# Mutating a minibinder against a Bacteroidota acylphosphatase

The binder covers a patch of a Bacteroidota acylphosphatase formed by a loop, the start of the following helix, nearby strands and the C-terminus. This surface mixes aromatic side chains, positive charges and exposed backbone.

Target sequence: MHSLKNVRHHLKENKLRSVRIIVTGKVQGVFFRKYTLMKANETGVQGFVKNLPDGKVHIEITGNENAVNNFIAWCYTGSPNAVVEKVEVLEMEPVIFRNFEIHY

Starting binder, 94 residues: QEEKISAKELMKRLRRKIKEVGEREGESLRLALMDAADQVQNIALERGGGNPKKEFTKEELREIGEEALEDMKDIKEEEREIFRKVLEKALKEQ

Predicted starting complex, target first:
């Protein structure tokens, strides 16, 4: 069972938290995804970010509690030219991501 | 011949061509070009009153492309020029 090996790894790294984040506002065409990657590397979360066709930004991340909280807090500011109007955070069942990716 | 295409069809062409550029030139360039393409889609949707089936002439899409690039304060001048070339190729496809 592959999940047993992942549970041992999870316990060693302190509890992991996974969230889906939807960012609404002037958040496309302002390099939001570029700055999201930079913030992910800074906080140590793994996951992905993508632009949605309706103009929103969709993010999924996994990290320790502090890393996830710091990342979420940054989403309310976003990239320098972004105007963030709403940040929706939904808890997810734990998911392991290998790295942080920008999806297109 | 004045051919019209939808923003959806243009975006399909742009994503494909920008992916090819990224494979040759690097992910930083791909990200900038995709950001510009997404802005084109956003402007086209706005001009079409939210109608995703709205079709545009090639000239209208060039104008939308320039508006998208003007709105992007952080894009580098060389990236703007590359996007213009990619946009032209996407408009001339077929």
């Amino acid at each position: 069972m592959h999940s047993l090996k992942n549970v041992r790894h999870h316990l060693k790294e302190n509890k992991l938290r996974s969230v889906r984040i939807i960012v609404t506002g002037k958040v496309q065409g302002v390099f939001f995804r570029k700055y999201t990657l930079m913030k992910a590397n800074e906080t140590g979360v793994q996951g992905f970010v993508k632009n949605l066709p309706d103009g929103k930004v969709h993010i999924e991340i996994t990290g320790n509690e502090n890393a996830v909280n710091n990342f979420i807090a940054w989403c309310y500011t976003g990239s320098p030219n972004a105007v963030v109007e709403k940040v929706e955070v939904l808890e997810m069942e734990p998911v392991i991501f290998r790295n942080f990716e920008i999806h297109y | 011949q004045e051919e019209k295409i939808s923003a959806k069809e243009l975006m399909k062409r742009l994503r494909r061509k920008i992916k090819e550029v990224g494979e040759r030139e690097g992910e930083s360039l791909r990200l900038a070009l995709m950001d510009a393409a997404d802005q084109v889609q956003n402007i086209a949707l706005e001009r079409g009153g939210g109608n995703p089936k709205k079709e545009f002439t090639k000239e209208e899409l060039r104008e939308i492309g320039e508006e998208a690039l003007e709105d992007m304060k952080d894009i580098k001048e060389e990236e703007r020029e590359i996007f213009r070339k990619v946009l032209e190729k996407a408009l001339k496809e077929q």

The binder's second helix and a later loop face the target. All structures and outcomes are computed, and none has been confirmed by experiment. Each mutant is built on the best design so far, called the reference, and compared with it. All mutations are in the binder.

## 1. Q41R

Gln41, in the second helix, only grazes the target's Pro53. The predicted effect of Q41R on binding is strongly positive. Arg41 rests against Pro53 and hydrogen-bonds to the target's Gln28, probably because the longer side chain reaches farther across the surface. This mutant becomes the reference.

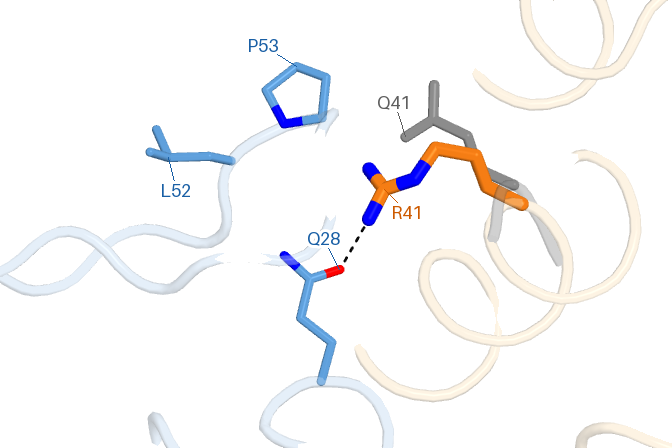
Q41R beside the target's Gln28, Leu52 and Pro53, with the old side chain gray, the new one orange and target residues blue. Each close-up shows one of several predicted models, with close polar atoms joined by dashes; some don't hold up in repeat predictions, and the text doesn't count them.

## 2. A32E and Q39Y

In the second helix, Ala32 lies against the target's Phe31, and Gln39 against its Gly29. The double mutant is predicted to underperform the reference by a wide margin. No reliable binding arrangement emerges. A charge beside the phenyl ring or a bulky tyrosine against the loop could be responsible.

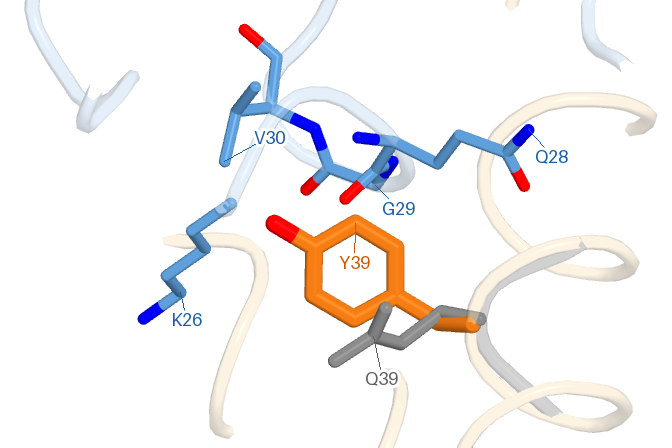
Q39Y overlaid on the reference pose, near target Gln28, Gly29 and Val30.

## 3. L31Q and R41G

Leu31, also in the second helix, contacts the target's Arg33, Lys34, Ile102 and Tyr104, while Arg41 engages its Gln28 and Pro53. This mutant loses much of its predicted affinity. Its placement becomes uncertain. Glutamine makes a hydrophobic contact polar and glycine removes a side chain, so either could contribute.

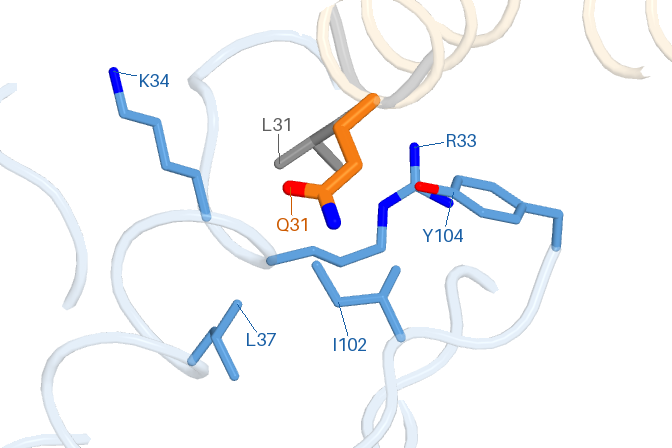
L31Q overlaid on the reference pose, near target Arg33, Lys34, Ile102 and Tyr104.

## 4. R30E and R41Q

Arg30, in the second helix, leans on the target's Tyr104, and Arg41 meets its Gln28 and Pro53. Per the model, binding moves sharply downward. The complex is poorly defined. Restoring Gln41 presumably surrenders the earlier gain, leaving the cost of reversing the charge at position 30 unknown.

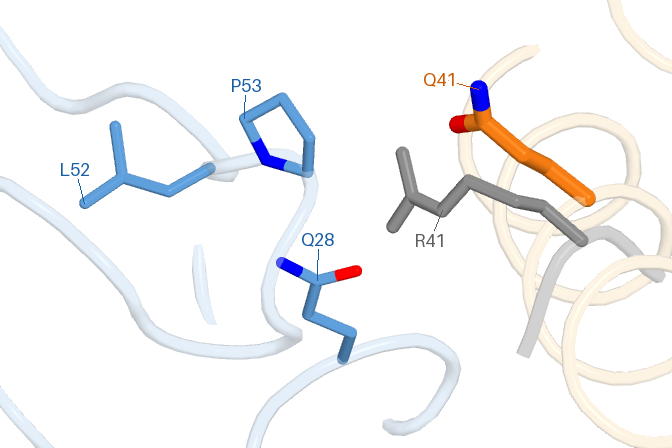
R41Q with target Gln28, Leu52 and Pro53.

## 5. E27Q

Glu27, early in the second helix, only brushes the target's Tyr104 in the reference. With E27Q, affinity is expected to decrease greatly. Gln27 has no consistent partner, and the binder's Arg41 loses contact with the target's Pro53. The binder may shift, but the local contacts do not explain so large an effect.

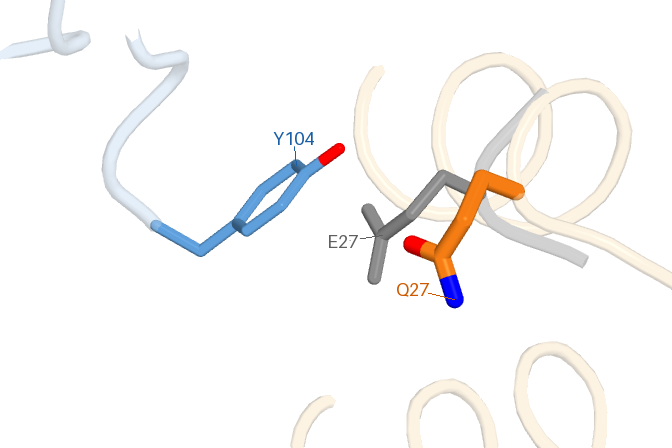
E27Q with target Tyr104.

## 6. A32G

The methyl group of Ala32 sits against the target's Phe31. A32G is a large predicted loss for binding. Gly32 hardly reaches the ring. The mutation likely removes a close hydrophobic contact, and glycine's flexibility may also weaken the helix.

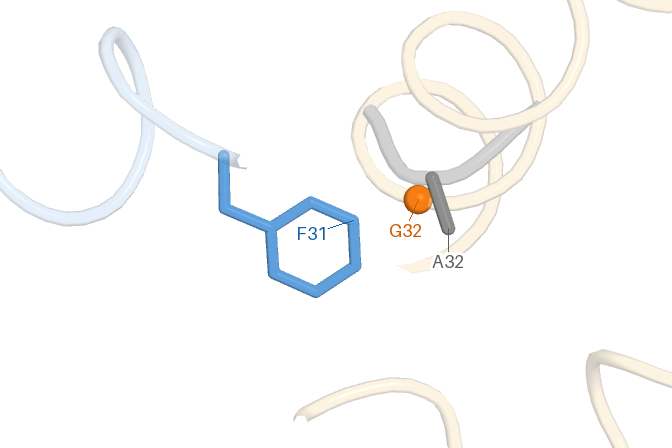
A32G with target Phe31.

## 7. E70K and D74E

Glu70, in the third helix, has no persistent contact with the target. Asp74, in the following loop, touches the target's Phe31 and hydrogen-bonds to its Asn81. The modelled effect of the pair on binding is strongly positive.

Lys70 also lacks a steady partner. Glu74 keeps the Phe31 contact and now lies against the target's Tyr35, hydrogen-bonding to it instead of Asn81. Glutamate's extra methylene plausibly supplies the reach, although a contribution from Lys70 cannot be excluded. Both mutations join Q41R in the reference.

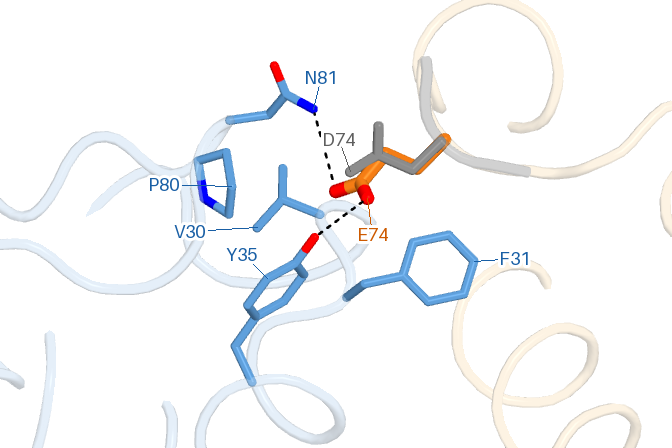
D74E with target Phe31, Tyr35 and Asn81.

## 8. R15V and D35L

Arg15, in the first helix, skims the target's Tyr104. Asp35, in the second, hydrogen-bonds to the backbone of the target's Gly29, Val30 and Phe31 and forms a salt bridge with its Arg33. The mutant is predicted to fall far short of the reference. The model cannot dock it convincingly. D35L is the likelier cause, since a leucine side chain can make none of these polar interactions.

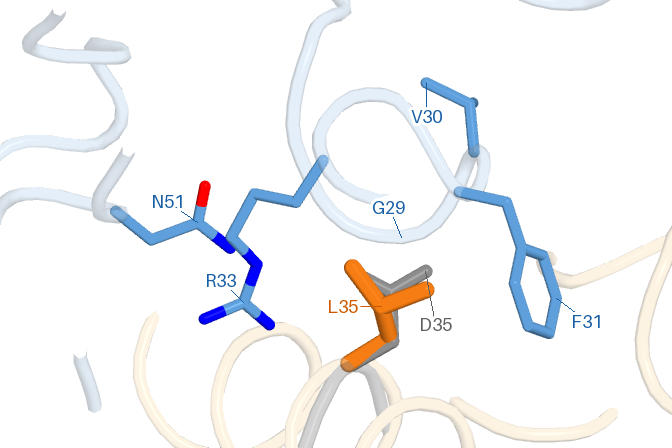
D35L overlaid on the reference pose, near target Gly29, Val30, Phe31 and Arg33.

## 9. L31H and E74D

Leu31 now contacts the target's Lys34 and Ile102, and Glu74 engages its Phe31 and Tyr35. The mutant loses substantial affinity in the prediction.

His31 retains Ile102 and hydrogen-bonds to the target's Tyr104 but leaves Lys34. Asp74 keeps only Phe31, apparently too short for Tyr35. Other contacts of the reference also disappear: binder Asp35 and Met72 release target Gly29, and Arg41 loses a hydrogen bond to the backbone of target Leu52. Either mutation could cause this loosening.

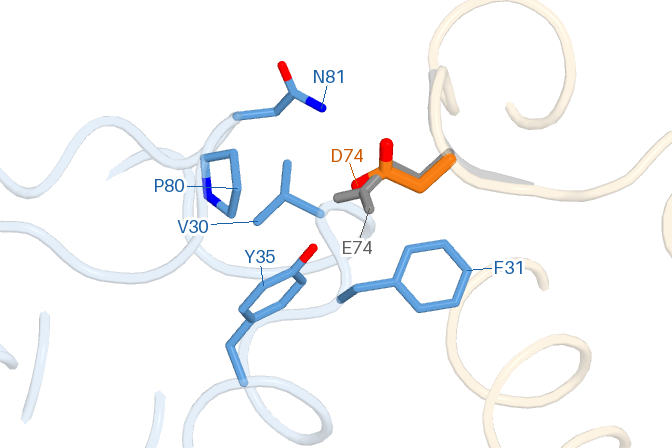
E74D with target Phe31, Tyr35 and Asn81.

## 10. E74R

Glu74 lies against the target's Phe31 and Tyr35 and hydrogen-bonds to the latter. Computed binding after E74R moves steeply downward. No dependable pose remains. Length alone seems insufficient here: arginine is bulkier, cannot accept a hydrogen bond through its side chain, and brings positive charge toward an already basic surface.

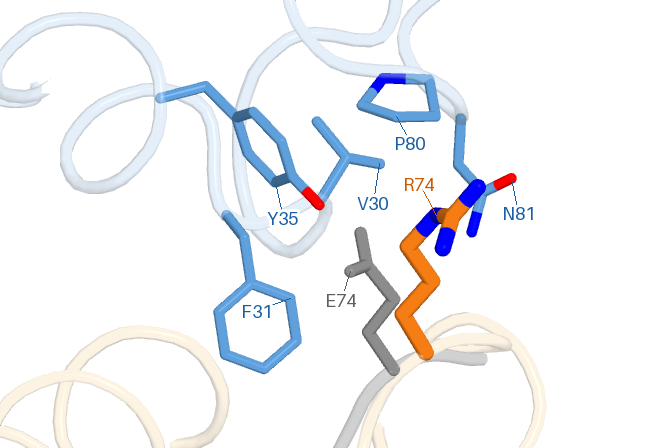
E74R with target Phe31, Tyr35 and Asn81.

## 11. E27D and K73E

Glu27 makes marginal contact with the target's Tyr104, and Lys73, in the binder's loop, rests on the target's Asn81. With both mutations, predicted affinity decreases markedly. Asp27 remains marginal, while Glu73 scarcely meets Asn81. The weakened loop contact may matter, but these small changes do not clearly account for the result.

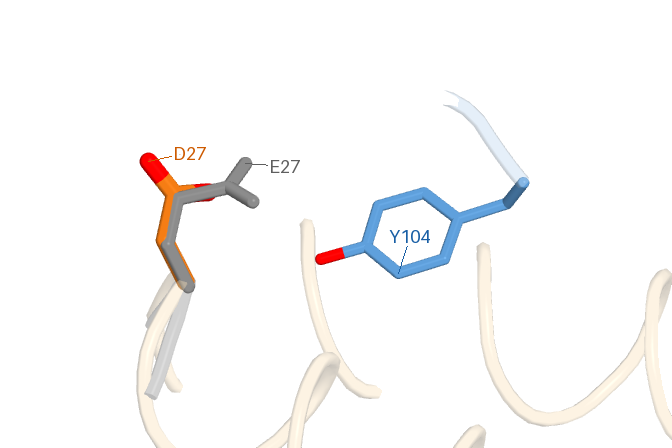
E27D with target Tyr104.

## 12. R41V

Arg41 hydrogen-bonds to the target's Gln28 and Leu52 backbone while covering its Pro53. R41V is a major loss for modelled binding. The binder's position becomes unclear. Valine is short and has no side-chain donor, which supports the inference that this site rewards arginine's reach and hydrogen bonding.

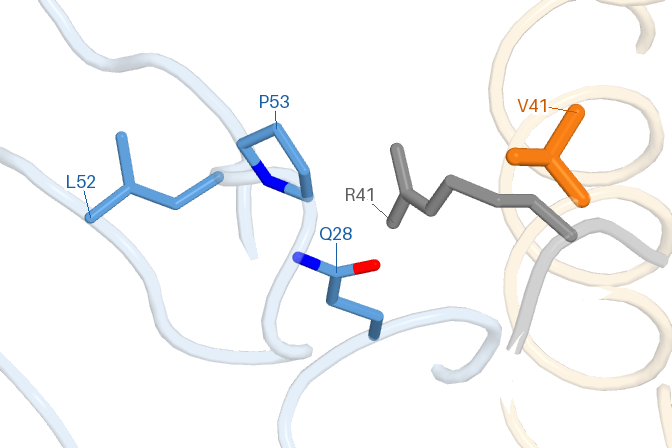
R41V with target Gln28, Leu52 and Pro53.

## 13. D35A

Asp35 links the target's Gly29–Phe31 backbone with its Arg33. The predicted effect of D35A on binding is strongly negative. The model finds no trustworthy complex. Alanine adds no bulk and suits a helix, so the missing carboxylate is the probable cause.

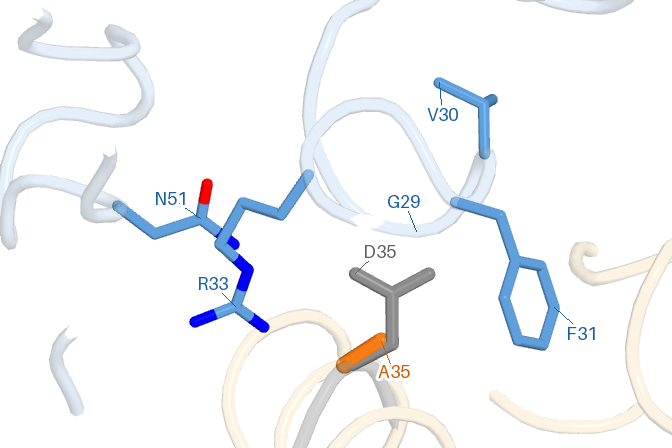
D35A overlaid on the reference pose, near target Gly29, Val30, Phe31 and Arg33.

## 14. R30E and D38V

Arg30 contacts the target's Tyr104. Asp38, a helical turn beyond Asp35, forms a salt bridge with the target's Arg33 and a hydrogen bond with its Asn51. This mutant is predicted to underperform the reference badly. Its orientation is unresolved. Valine cannot replace those polar interactions, but R30E may share the blame.

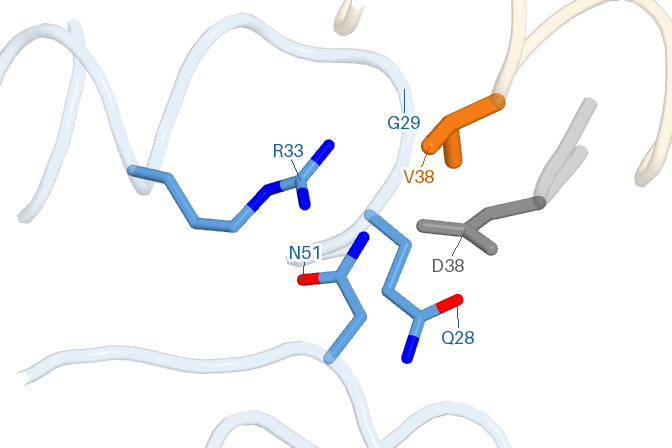
D38V with target Gln28, Arg33 and Asn51.

## 15. A32F and M72L

Ala32 touches the target's Phe31, and Met72, in the binder's loop, lies over its Gly29 and Phe31. The mutant is expected to lose much of its affinity. No well-supported pose is found. Phenylalanine may overfill the space beside the ring, or branched leucine may fit less well than flexible methionine.

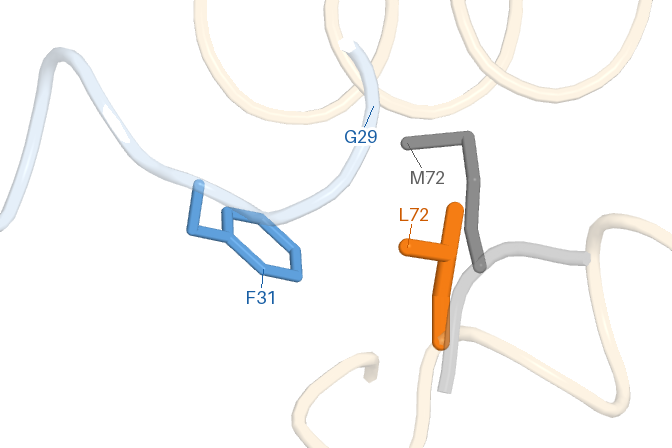
M72L with target Gly29 and Phe31.

## 16. D35N and E74D

Asp35 engages the target's loop backbone and Arg33, and Glu74 its Phe31 and Tyr35. Per the model, binding moves far downward. The docking is uncertain. Neutralizing one carboxylate and shortening the reach of the other could each be harmful, and this mutant cannot separate them.

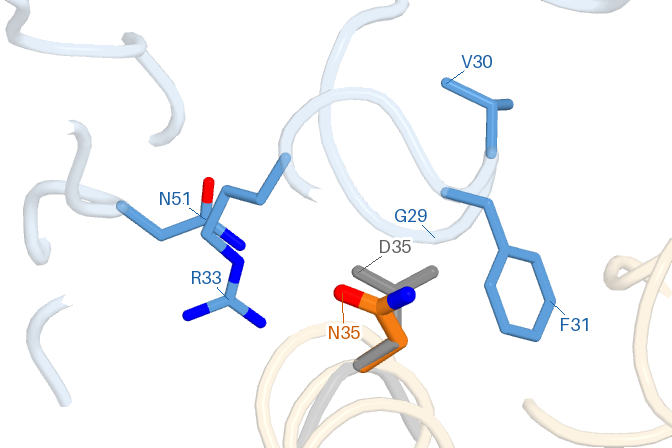
D35N overlaid on the reference pose, near target Gly29, Val30, Phe31 and Arg33.

## 17. D35N

Here only Asp35 changes, at its site between the target's Gly29–Phe31 backbone and Arg33. With D35N alone, affinity is predicted to decrease sharply. Again no reliable pose appears. Asparagine preserves the size but replaces a charged oxygen with a hydrogen-bond donor. Together with the alanine and leucine mutants, this suggests that the site needs the carboxylate itself.

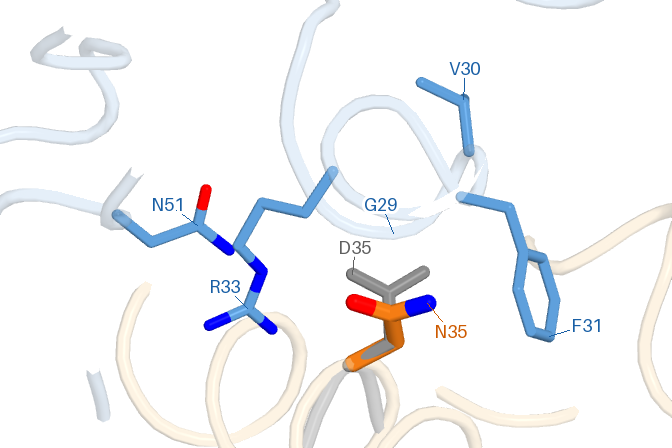
The single mutation D35N overlaid on the reference pose, near target Gly29, Val30, Phe31 and Arg33.

## What the predictions favor

The best design is mutant 7, carrying Q41R, E70K and D74E. Its interface is confidently modelled, and its predicted binding far exceeds that of the starting binder.

Final sequence: QEEKISAKELMKRLRRKIKEVGEREGESLRLALMDAADQVRNIALERGGGNPKKEFTKEELREIGEEALKDMKEIKEEEREIFRKVLEKALKEQ

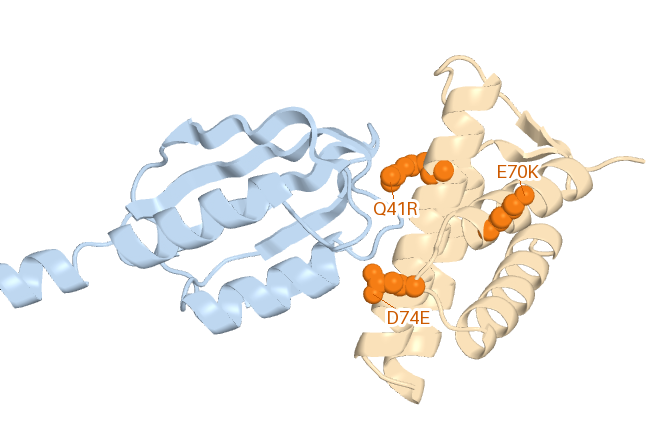
The final complex, with the target pale blue, the binder pale orange and side chains that differ from the start as orange spheres.

The predictions favor aspartate at binder position 35, facing the target's Gly29–Phe31 backbone and Arg33. Binder Asp38 also pairs with Arg33, although its importance is not tested alone. Position 41 favors arginine, long enough to engage the target's Gln28, Leu52 and Pro53. Position 74 favors glutamate, which reaches the target's Tyr35.

Hydrophobic contacts surround these polar ones. Binder Ala32, Met72 and Ile75 gather around the target's Phe31, Leu31 meets its Lys34 and Ile102, and Arg30 and Met34 lie against its Tyr104. Among these, only Ala32 is tested by a single mutation.

The predictions argue against neutralizing Asp35, shortening Arg41, placing arginine at position 74 or glycine at 32, and changing Glu27 to glutamine despite its faint contact. Large or charged residues at position 32 and polar ones at 31 also look unfavorable, though that evidence comes only from double mutants.